A walk-through of a designed minibinder against a nuclear transport factor 2 family protein

The target was a nuclear transport factor 2 family protein from Actinomycetota; the sequence shown may be one domain of it. The binder was a minibinder of 85 residues.

Target sequence: MTDKDSPDALREMIERYNDAWNRQDVDAIVSMHAPDFVFHNWTANERVEGDAVREHLDGIFRNTPSLHFTGRRLYARDGLVVSEWTARAERDGQLLEWDGVDVFPFEDGLIKRKDVYSSSHAPRTRDEEKSGPGRQ

Starting binder sequence: EEDEYVFIYVKVEEEKVGGKNVLKIRIYFIQKDDDGKLKVRRPIYIYISYDDNGNIIEIESISENLDEEVEEELLEYVEEEEEER

Predicted starting complex, target first:
């Protein structure tokens, strides 16, 4: 029981979790969640729990099929991981890149919460998604 | 270039506060302005209190104004990290 929440065990767990995200394997992702798992992206003001978690994941992968996460730094302690990452995706022929951090409390070796803070949702006063061209 | 260059610097520190273990997670958002200068946007601080068994007692997150001295230190560190990307 205590081995499941050790820093080394949790680091390995989050590495598998991130790999499941990069494979877009919703079943694998959900299998790593505690029964009362809560996903909260604080930057996007999105909170999802219960049966809605699977649909949320399906939506992410359907809307952004090229999504890929690269791990940067990972801090692990008993019952907690903080994971810093860079995400990349291609949308409308443009490469998008942003950074983020996940805070993962654990319970009995399963992810109890995923709290996300990212750079991709800064408020804008202009609509960058209109048909305006990017600059090179 | 007109694209805003934004990335995150995360600082994780542990300390004892009032006999409790507290993990302090400071999330700084780094932006590049129109002149190409790096600056730090308003950070998010997360405080996690836990007992000696590693059980989480409390999680609190707040957004605070950035101290100018802290901004200078972070930008120096971020420039070093940027070279590794």
């Amino acid at each position: 029981m205590t081995d499941k929440d050790s820093p080394d065990a949790l680091r390995e767990m989050i590495e598998r979790y991130n790999d499941a995200w990069n494979r877009q394997d919703v079943d694998a992702i959900v299998s790593m969640h505690a029964p009362d798992f809560v996903f909260h992206n604080w930057t996007a003001n999105e909170r999802v729990e219960g049966d809605a978690v699977r649909e949320h994941l399906d939506g992410i992968f359907r809307n952004t099929p090229s999504l890929h996460f690269t791990g940067r730094r990972l801090y692990a302690r008993d019952g907690l991981v903080v994971s810093e990452w860079t995400a990349r995706a291609e949308r409308d022929g443009q490469l998008l890149e942003w950074d983020g951090v996940d805070v993962f409390p654990f319970e009995d070796g399963l992810i109890k919460r995923k709290d996300v803070y990212s750079s991709s949702h800064a408020p804008r006063t202009r609509d960058e998604e209109k048909s305006g061209p990017g600059r090179q | 270039e007109e694209d805003e260059y934004v990335f995150i610097y995360v600082k994780v520190e542990e300390e004892k506060v009032g006999g409790k273990n507290v993990l302090k997670i400071r999330i700084y958002f780094i932006q590049k302005d129109d002149d190409g200068k790096l600056k730090v946007r308003r950070p998010i601080y997360i405080y996690i209190s836990y007992d000696d068994n590693g059980n989480i007692i409390e999680i609190e997150s707040i957004s605070e104004n950035l101290d100018e001295e802290v901004e200078e230190e972070l930008l120096e560190y971020v420039e070093e990290e940027e070279e590794e990307r």

Both the structures and the binding outcomes below were computed by a model; nothing was measured, so whether any of these designs really binds is unknown.

The site was a patch of target strands with loops at its edge. Its middle offered greasy and aromatic surface (Leu80, Val82, Val101, Val103, Tyr75, Tyr117). Charged residues were scattered among these: Arg72, Arg73 and Arg77 were positive, Glu84 and Asp99 negative. Toward one edge lay a polar loop with Ser119, Ser120, His121 and Arg124. The starting binder met this surface mainly with strands 1, 2 and 4. Its Val10, Val12, Ile25 and Ile27 covered the greasy middle, while its Glu14 formed a salt bridge with the target's Arg77. Each trial below altered the current lead, meaning the best-predicted design so far.

Trial 1. The mutation was p.Ser61Pro, on binder strand 5. The variant's predicted binding to the target underperformed the current lead, so the starting design stayed in place. Ser61 had only grazed the target's Tyr117, and the model could not place Pro61 reliably, so its new contacts cannot be read. One possible reason is that proline is rigid and lacks serine's hydroxyl, though the contacts themselves do not settle it.

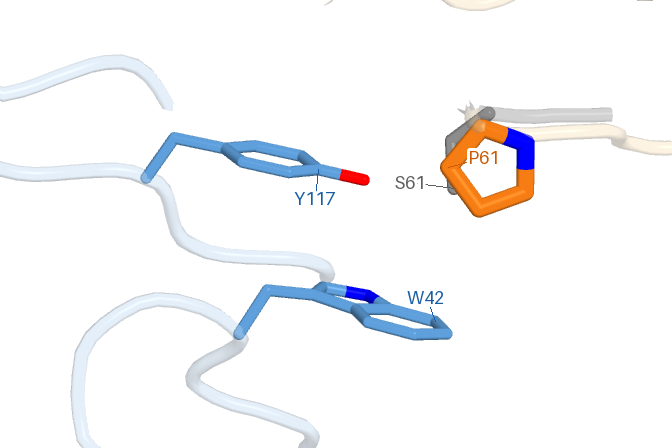
Close-up of p.Ser61Pro, with the old side chain in gray, the new one in orange and the target's Trp42 and Tyr117 in blue. Only one of the repeated predictions is pictured each time, with dashes for its possible hydrogen bonds; the text goes by what most predictions agree on, which may be fewer bonds.

Trial 2. Two mutations on binder strand 1 were made together, p.Phe7Tyr and p.Val12Tyr. Predicted binding improved greatly, and the double mutant became the current lead. Val12 had rested on the target's Tyr75 and Val82. Tyr12 kept both, reached Arg73 and added a hydrogen bond to Glu84. Tyr7, by contrast, touched Asp99 less than Phe7 had. The whole pose shifted too: Tyr50 gained a hydrogen bond to the backbone of Asp78, Ile56 met Leu80 and Ile59 met Pro105, while Leu23 lost Leu80 and Ile25 lost Val103. Tyrosine's mix of ring and hydroxyl plausibly suited the mixed surface around position 12, but the two mutations were not separated.

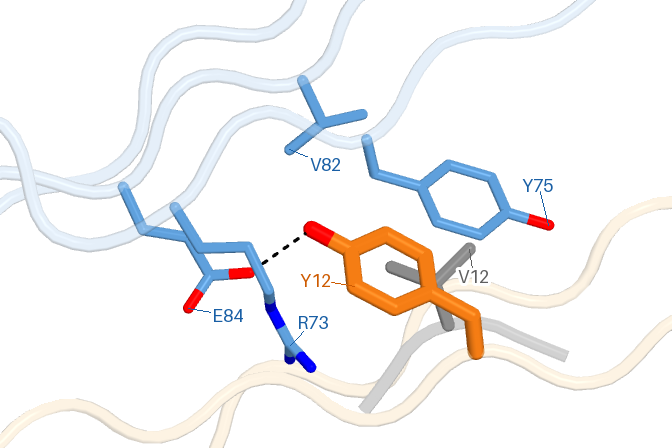
Close-up of p.Val12Tyr with the target's Arg73, Tyr75, Val82 and Glu84.

Trial 3. Here p.Ile25Tyr, on binder strand 2, was paired with p.Glu82Arg, on the helix. The variant's modelled grip on the target loosened severely, and the current lead was kept. Ile25 had lightly touched the target's Leu80 and Val82, and Glu82 had no steady contact. Neither new residue could be placed with confidence. A larger, more polar side chain may have fitted poorly beside two greasy residues, but the pair was tested only together.

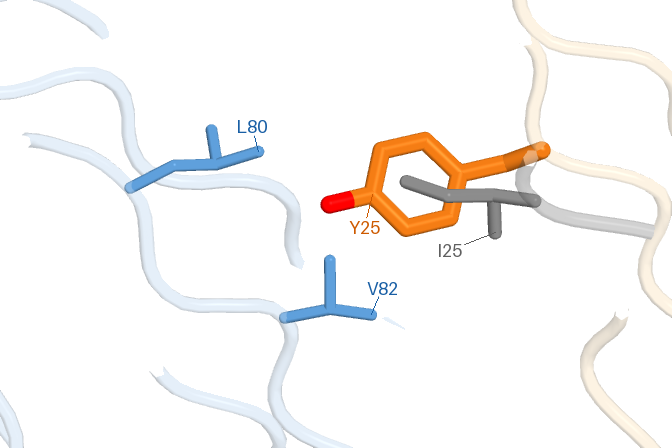
Close-up of p.Ile25Tyr with the target's Leu80 and Val82.

Trial 4. Two neighbours on binder strand 2 changed, p.Ile27Phe and p.Phe29Trp. The prediction was that the pair strongly weakened binding, and the current lead was kept. Ile27 had sat against the target's Val101 and Tyr117, while Phe29 only brushed Ser118. The model gave no dependable position for either replacement. Both were bulkier than what they replaced, so crowding is a reasonable inference, though it cannot be assigned to one position.

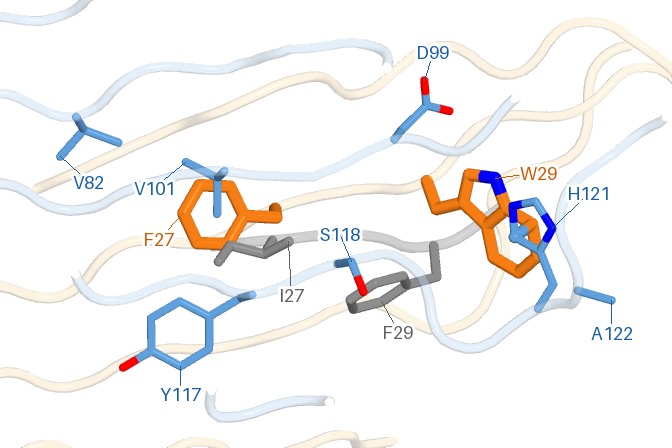
Close-up of p.Ile27Phe and p.Phe29Trp with the target's Val82, Asp99, Val101, Tyr117, Ser118, His121 and Ala122.

Trial 5. A single mutation, p.Ile8Leu, was made on binder strand 1. It was predicted to enhance affinity, and the variant became the current lead. Ile8 had touched the target's Asp99, Gly100, Ser118 and Ser119, with a backbone hydrogen bond to Asp99. Leu8 gave up that bond and both serines, kept Asp99 and Gly100, and reached Val101. Elsewhere, Tyr50 lost its hydrogen bond to the backbone of Asp78. The gain may reflect leucine's greasy side chain meeting a greasy valine, although the contact tally alone would not have forecast it.

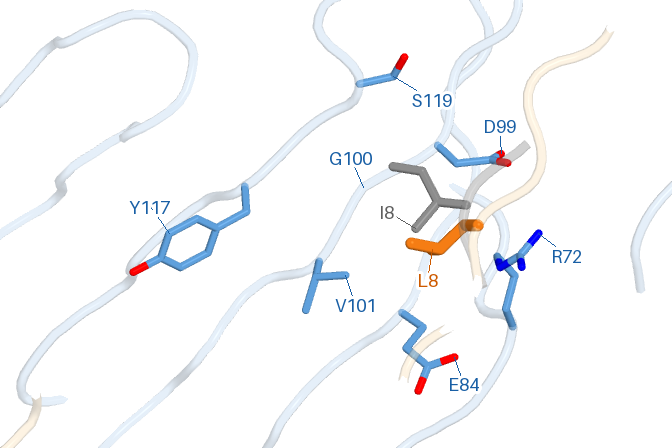
Close-up of p.Ile8Leu with the target's Arg72, Glu84, Asp99, Gly100, Val101, Tyr117 and Ser119.

Trial 6. Three mutations were combined: p.Val6Tyr on binder strand 1, p.Tyr50Phe on strand 4 and p.Ser61Pro on strand 5. The variant was predicted to underperform the current lead, which was kept. Val6 had lightly touched the target's Asp99 and Ser119; Tyr6 settled against Ser119. Phe50 still lay on Arg77. Ser61 had held a hydrogen bond to Tyr117, and Pro61 moved to Trp42 instead. Ile56 gained contact with Pro105, and Tyr77 a hydrogen bond to Arg72. Losing the serine's hydroxyl is one plausible cost, in line with the first trial, but the trio does not isolate it.

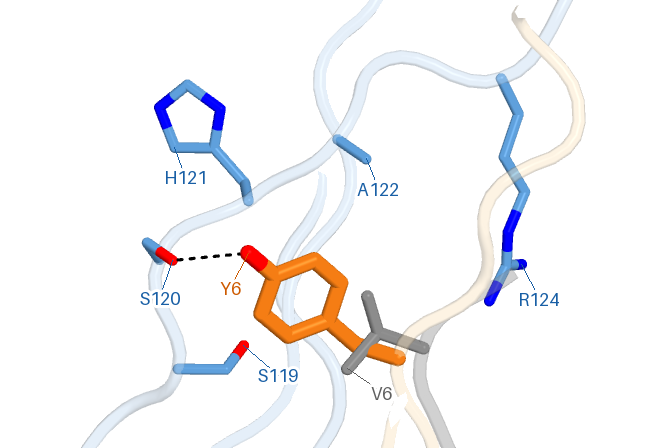
Close-up of p.Val6Tyr with the target's Ser119, Ser120, His121, Ala122 and Arg124.

Trial 7. The mutations were p.Val6Tyr on binder strand 1, p.Asn21Asp on strand 2 and p.Arg41Thr in a loop. Predicted binding improved, and the triple mutant became the current lead. This time Tyr6 lay against the target's Arg124, a pairing of aromatic ring and positive charge that is often favourable. Arg41 had made no steady contact, whereas Thr41 met Ser120 and His121. Residue 21 touched nothing before or after. The pose also shifted: Phe29 gained Asp99, Tyr117 and a backbone hydrogen bond to His121, while Leu8 lost Gly100. Credit belongs to the set, not to any one member.

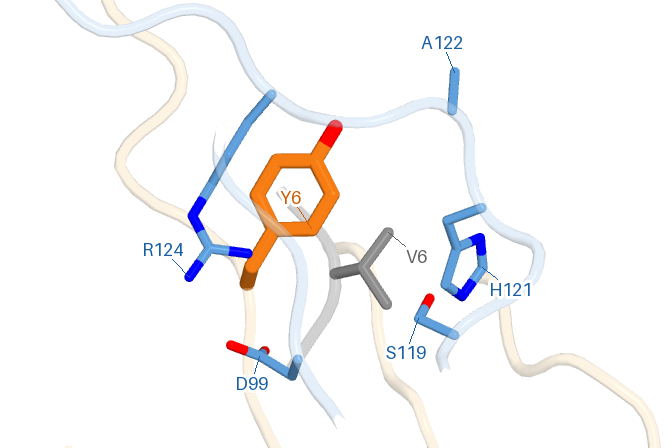
Close-up of p.Val6Tyr with the target's Asp99, Ser119, His121, Ala122 and Arg124.

Trial 8. Three contact residues changed at once: p.Tyr12Phe on binder strand 1, p.Phe29Met on strand 2 and p.Ile59Val on strand 5. The variant's computed grip on the target loosened severely, and the current lead was kept. Tyr12 had touched the target's Tyr75 and Val82 and hydrogen-bonded to Glu84. Phe29 had spanned Asp99, Gly100, Tyr117, Ser118 and Ser119, and Ile59 had covered Pro105. None of the replacements could be placed reliably. Phenylalanine cannot make tyrosine's hydroxyl bond, which may have contributed, but the shares are unknown.

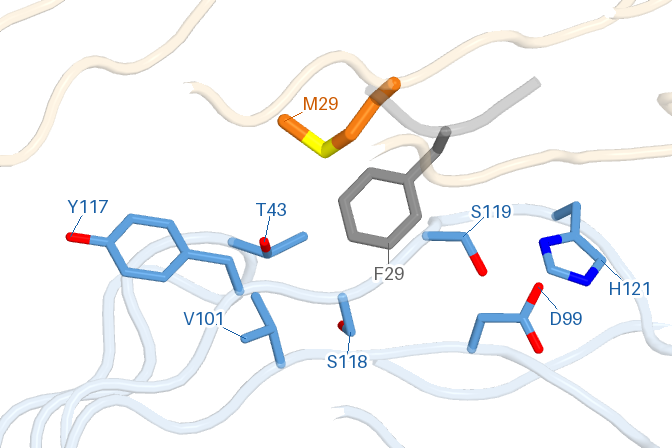
Close-up of p.Phe29Met with the target's Thr43, Asp99, Val101, Tyr117, Ser118, Ser119 and His121.

Trial 9. The mutations were p.Leu8Met and p.Glu14Ala on binder strand 1, with p.Ile27Glu on strand 2. Together they were predicted to weaken binding strongly, so the current lead was kept. Leu8 had touched the target's Arg72, Asp99 and Val101, Glu14 had formed the salt bridge with Arg77, and Ile27 had covered Val101 and Tyr117. No new position was trustworthy. The set removed a negative charge facing an arginine and put another among greasy and aromatic neighbours, a likely double penalty, though not a proven one.

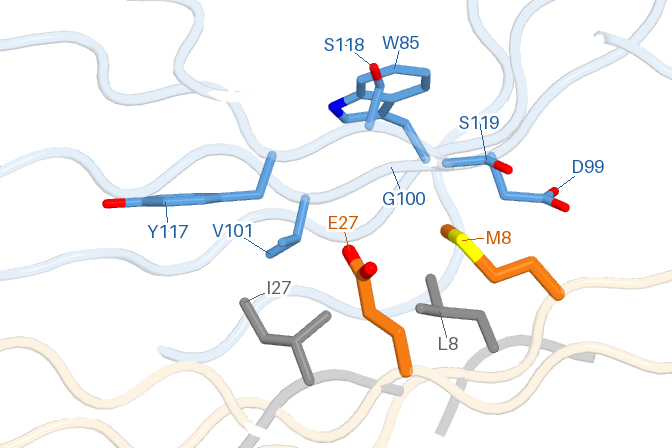
Close-up of p.Leu8Met and p.Ile27Glu with the target's Trp85, Asp99, Gly100, Val101, Tyr117, Ser118 and Ser119.

Trial 10. Near the start of the binder chain, p.Glu2Val, p.Asp3Phe and p.Tyr6Val were made together. They were predicted to diminish affinity greatly, and the current lead was kept. Glu2 and Val2 made no steady contact. Asp3 had grazed the target's Arg124, while Phe3 met His121. Val6 traded the tyrosine ring's contact with Arg124 for a backbone hydrogen bond to it. Tyr5 gained Ser119, Leu8 gained Gly100 and Glu14 gained a hydrogen bond to Tyr75, but Phe29 lost Asp99, Gly100 and Tyr117. Removing the ring at position 6 may have hurt, yet three changes came together.

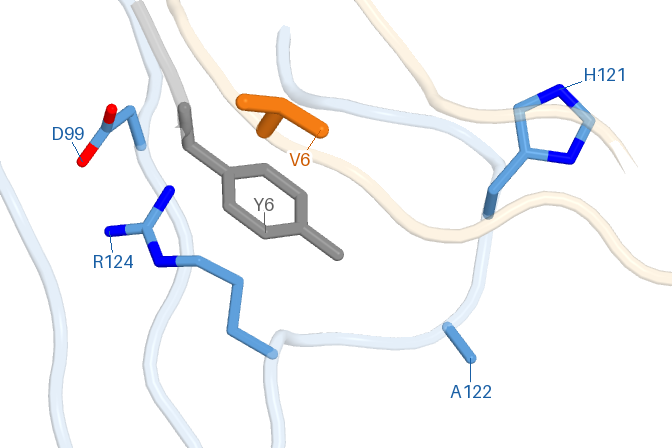
Close-up of p.Tyr6Val with the target's Asp99, His121, Ala122 and Arg124.

Trial 11. The mutations were p.Lys24Val and p.Phe29Trp on binder strand 2, and p.Pro43Ala in a loop. The variant was predicted to underperform the current lead, which was kept. Positions 24 and 43 had no steady contact before or after. Trp29 held on to the target's Tyr117 and hydrogen-bonded to the backbone of Ser118, but lost Asp99, Gly100, Ser119 and the backbone bond to His121. As the pose shifted, Leu8 gained Gly100, Ser118 and a backbone hydrogen bond to Asp99 but lost Arg72; Tyr6 lost Arg124 and Gln31 lost His121. The larger tryptophan may have disturbed a good fit.

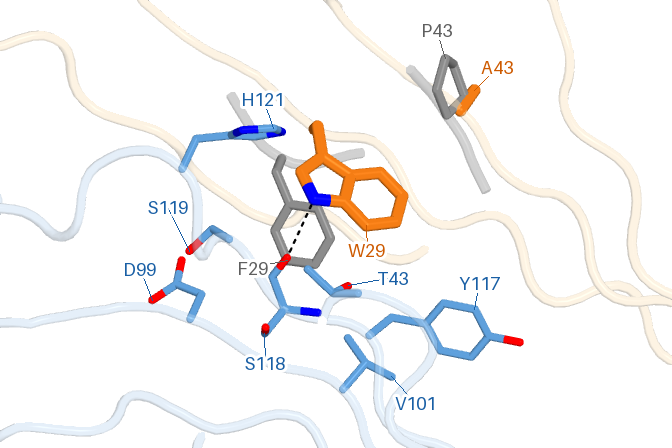
Close-up of p.Phe29Trp and p.Pro43Ala with the target's Thr43, Asp99, Val101, Tyr117, Ser118, Ser119 and His121.

Trial 12. Here p.Leu8Tyr, on binder strand 1, was paired with p.Tyr50Arg, on strand 4. Predicted binding worsened greatly, and the current lead was kept. Tyr8 retained the target's Arg72 and Asp99 and gained a hydrogen bond to Glu84, but lost Val101. Arg50 gave up Tyr50's contact and hydrogen bond with Arg77 and bonded to the backbone of Asp78. Glu14 gained a hydrogen bond to Tyr75, while Lys39 lost a backbone bond to His121 and Ser61 its bond to Tyr117. An arginine is a doubtful replacement beside another arginine, though the pair leaves the cause open.

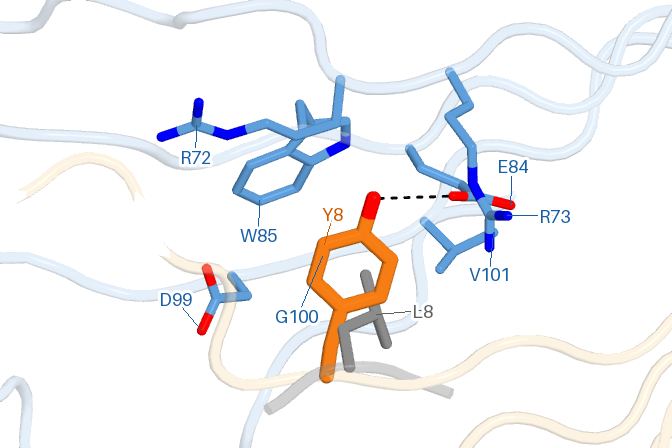
Close-up of p.Leu8Tyr with the target's Arg72, Arg73, Glu84, Trp85, Asp99, Gly100 and Val101.

Trial 13. The mutations were p.Val10Arg on binder strand 1 and p.Leu23Trp on strand 2. The variant's modelled grip on the target loosened severely, and the current lead was kept. Val10 had touched the target's Glu84 and made a backbone hydrogen bond to Arg73. Arg10 formed a salt bridge with Glu84 and a hydrogen bond to Tyr75, but lost the backbone bond and brought like charge close to Arg73. Trp23 left Tyr75 for Arg77 and Leu80. Leu8 lost Asp99, and Ile27 lost Tyr117. Repulsion from Arg73 may have offset the new bonds, but the two mutations were not tested apart.

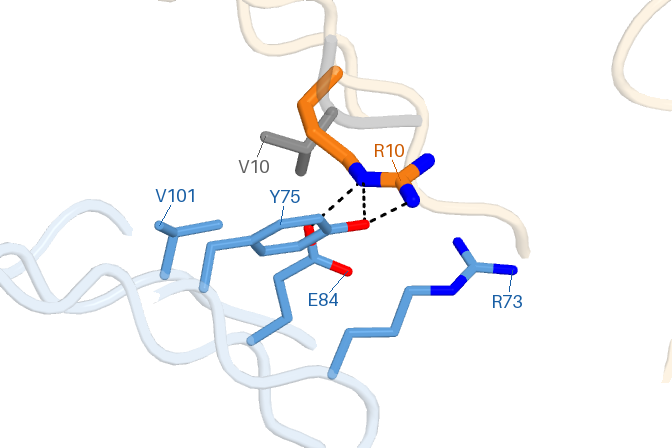
Close-up of p.Val10Arg with the target's Arg73, Tyr75, Glu84 and Val101.

Trial 14. On the newer background, p.Ser61Pro was made alone on binder strand 5. It was predicted to weaken binding, and the current lead was kept. Ser61 had touched the target's Tyr117 and hydrogen-bonded to it. Pro61 still touched Tyr117 and added Trp42, but the hydrogen bond was gone. Proline has no hydroxyl to replace it, which offers a simple explanation.

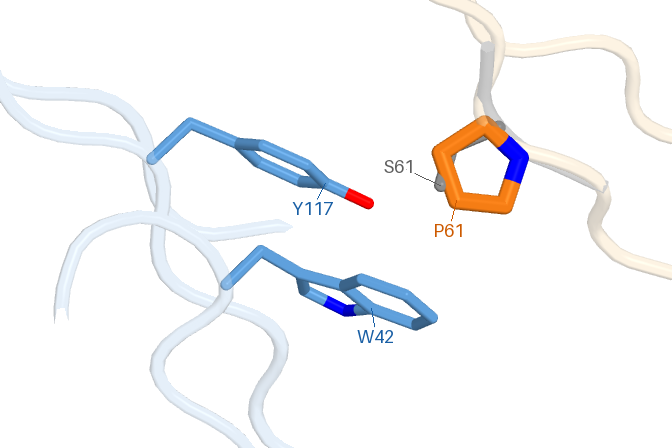
Close-up of p.Ser61Pro with the target's Trp42 and Tyr117.

Trial 15. On binder strand 4, p.Tyr50Phe was made alone. It was predicted to leave affinity about intact, and the current lead was kept. Tyr50 had both touched the target's Arg77 and hydrogen-bonded to it. Phe50 kept the contact without the bond, and Ile56 gained Pro105. The ring's contact with Arg77 may matter more here than the hydroxyl.

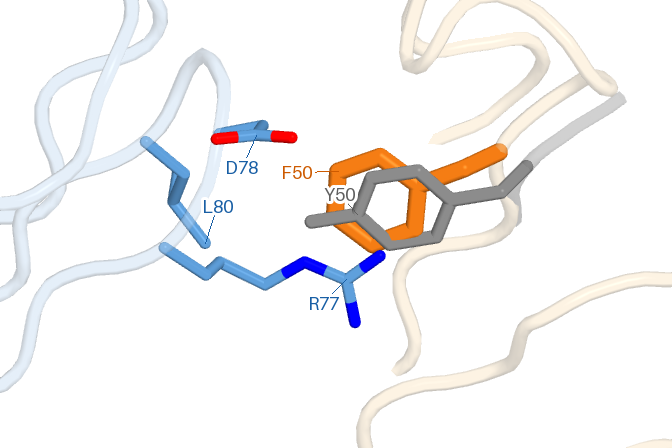
Close-up of p.Tyr50Phe with the target's Arg77, Asp78 and Leu80.

Trial 16. The mutation was p.Glu81Tyr, on the binder's helix. The variant's predicted binding roughly paralleled that of the current lead, which was kept. Neither side chain made a steady contact with the target, which fits the flat result. The only change noted was a new hydrogen bond from Glu14 to the target's Tyr75, with no clear benefit.

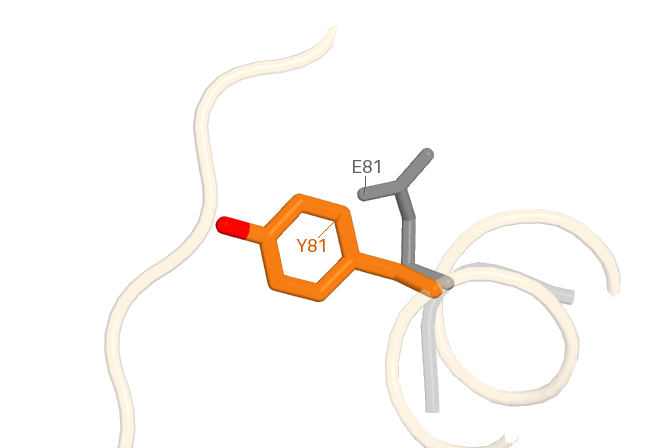
Close-up of p.Glu81Tyr, where no target residue is close enough to be drawn.

Trial 17. Three mutations were combined: p.Glu4Tyr in a binder loop, p.Phe29Trp on strand 2 and p.Glu81Asp on the helix. Predicted binding worsened, and the current lead was kept. Tyr4 only skimmed the target's Arg124, and residue 81 again touched nothing. Trp29 kept Tyr117, Ser118 and Ser119 and hydrogen-bonded to the backbone of Asp99, but lost Gly100 and the backbone bond to His121. Glu14 gained a hydrogen bond to Tyr75 and Ile56 gained Pro105, while Lys39 lost its backbone bond to His121. Tryptophan's extra size is again a plausible, unisolated problem.

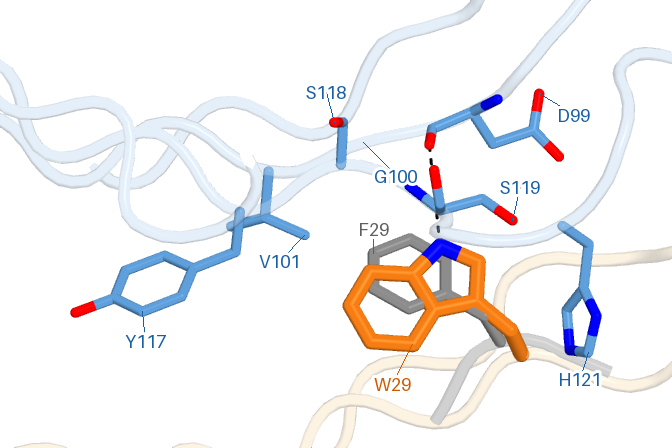
Close-up of p.Phe29Trp with the target's Asp99, Gly100, Val101, Tyr117, Ser118, Ser119 and His121.

Trial 18. The pair was p.Phe29Asn on binder strand 2 and p.Tyr50Phe on strand 4. The variant's computed grip on the target loosened severely, and the current lead was kept. Asn29 hydrogen-bonded to the target's Ser119 and touched His121, but gave up Phe29's broad contact and its backbone bond to His121. Phe50 kept Arg77 and added Leu80. Leu8 swapped Arg72 and Val101 for Gly100, Ser119 and a backbone bond to Asp99, and Lys39 lost His121. Because p.Tyr50Phe alone had changed little on this same background, the loss points mainly to position 29, where a small polar side chain replaced a large aromatic one.

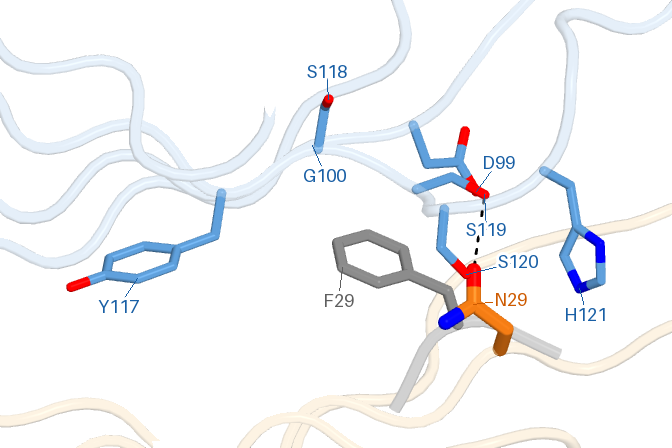
Close-up of p.Phe29Asn with the target's Asp99, Gly100, Tyr117, Ser118, Ser119, Ser120 and His121.

Trial 19. The mutations were p.Glu4Ser in a binder loop, with p.Leu23Gln and p.Gln31Glu on strand 2. Together they were predicted to weaken binding, and the current lead was kept. Residue 4 had no steady contact before or after. Gln23 touched the target's Tyr75 and Arg77 and hydrogen-bonded to both, more than Leu23 had managed with Tyr75 alone. Glu31, however, nearly lost His121, Phe29 lost Tyr117 and its backbone bond to His121, and Lys39 lost its own bond there. Tyr12 gained Arg73. The losses around His121 may have outweighed the new bonds, but no single mutation can be blamed.

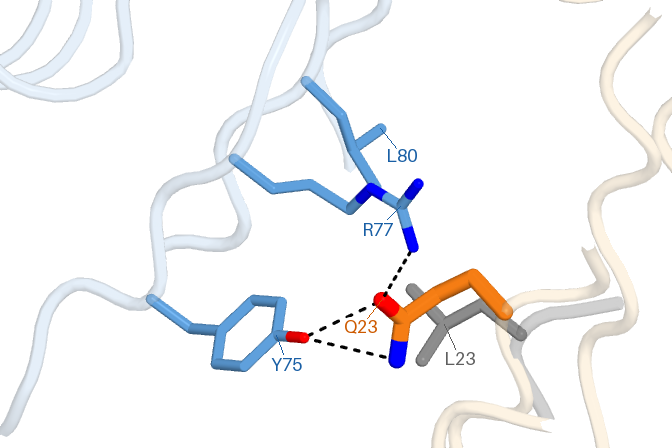
Close-up of p.Leu23Gln with the target's Tyr75, Arg77 and Leu80.

The best design overall was therefore the lead from trial 7, predicted to bind far better than the start. It carried p.Val6Tyr, p.Phe7Tyr, p.Ile8Leu, p.Val12Tyr, p.Asn21Asp and p.Arg41Thr.

Final binder sequence: EEDEYYYLYVKYEEEKVGGKDVLKIRIYFIQKDDDGKLKVTRPIYIYISYDDNGNIIEIESISENLDEEVEEELLEYVEEEEEER

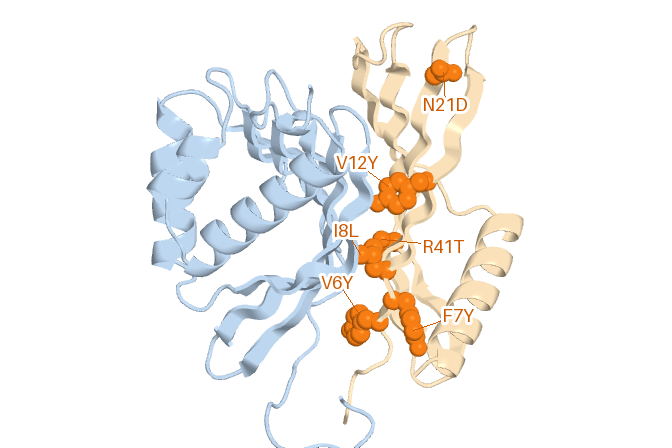
The whole final complex, with the target in pale blue, the binder in pale orange and the side chains that differ from the start as orange spheres.

What this target wants from a binder

The predictions favor a binder that lays strands 1, 2 and 4 across the target's sheet and matches each local patch. At position 8, leucine is the best-supported choice, since its gain over isoleucine was seen alone; methionine and tyrosine fared badly, but only in company. At position 12, tyrosine suits the mix of Tyr75, Val82 and Glu84, although its gain came alongside another mutation. Tyrosine at position 6, near Arg124, appeared in both a better and a worse combination, so its support is weaker.

Position 29 favors phenylalanine: asparagine looked clearly harmful, and tryptophan and methionine appeared only in losing sets. Positions 25 and 27 face greasy surface and are best left as isoleucine, pending cleaner tests. Glu14 is worth keeping opposite Arg77. At position 50, an aromatic ring seems to be enough, with or without its hydroxyl, while arginine is a risk. Ser61 should stay, because proline there was predicted to be worse both times it was tried alone.

The broader caution is that a new hydrogen bond or salt bridge did not guarantee a better prediction. Several variants gained one while losing contacts elsewhere, so the predictions favor preserving the whole fit, especially around Tyr117 and His121, over adding isolated polar contacts.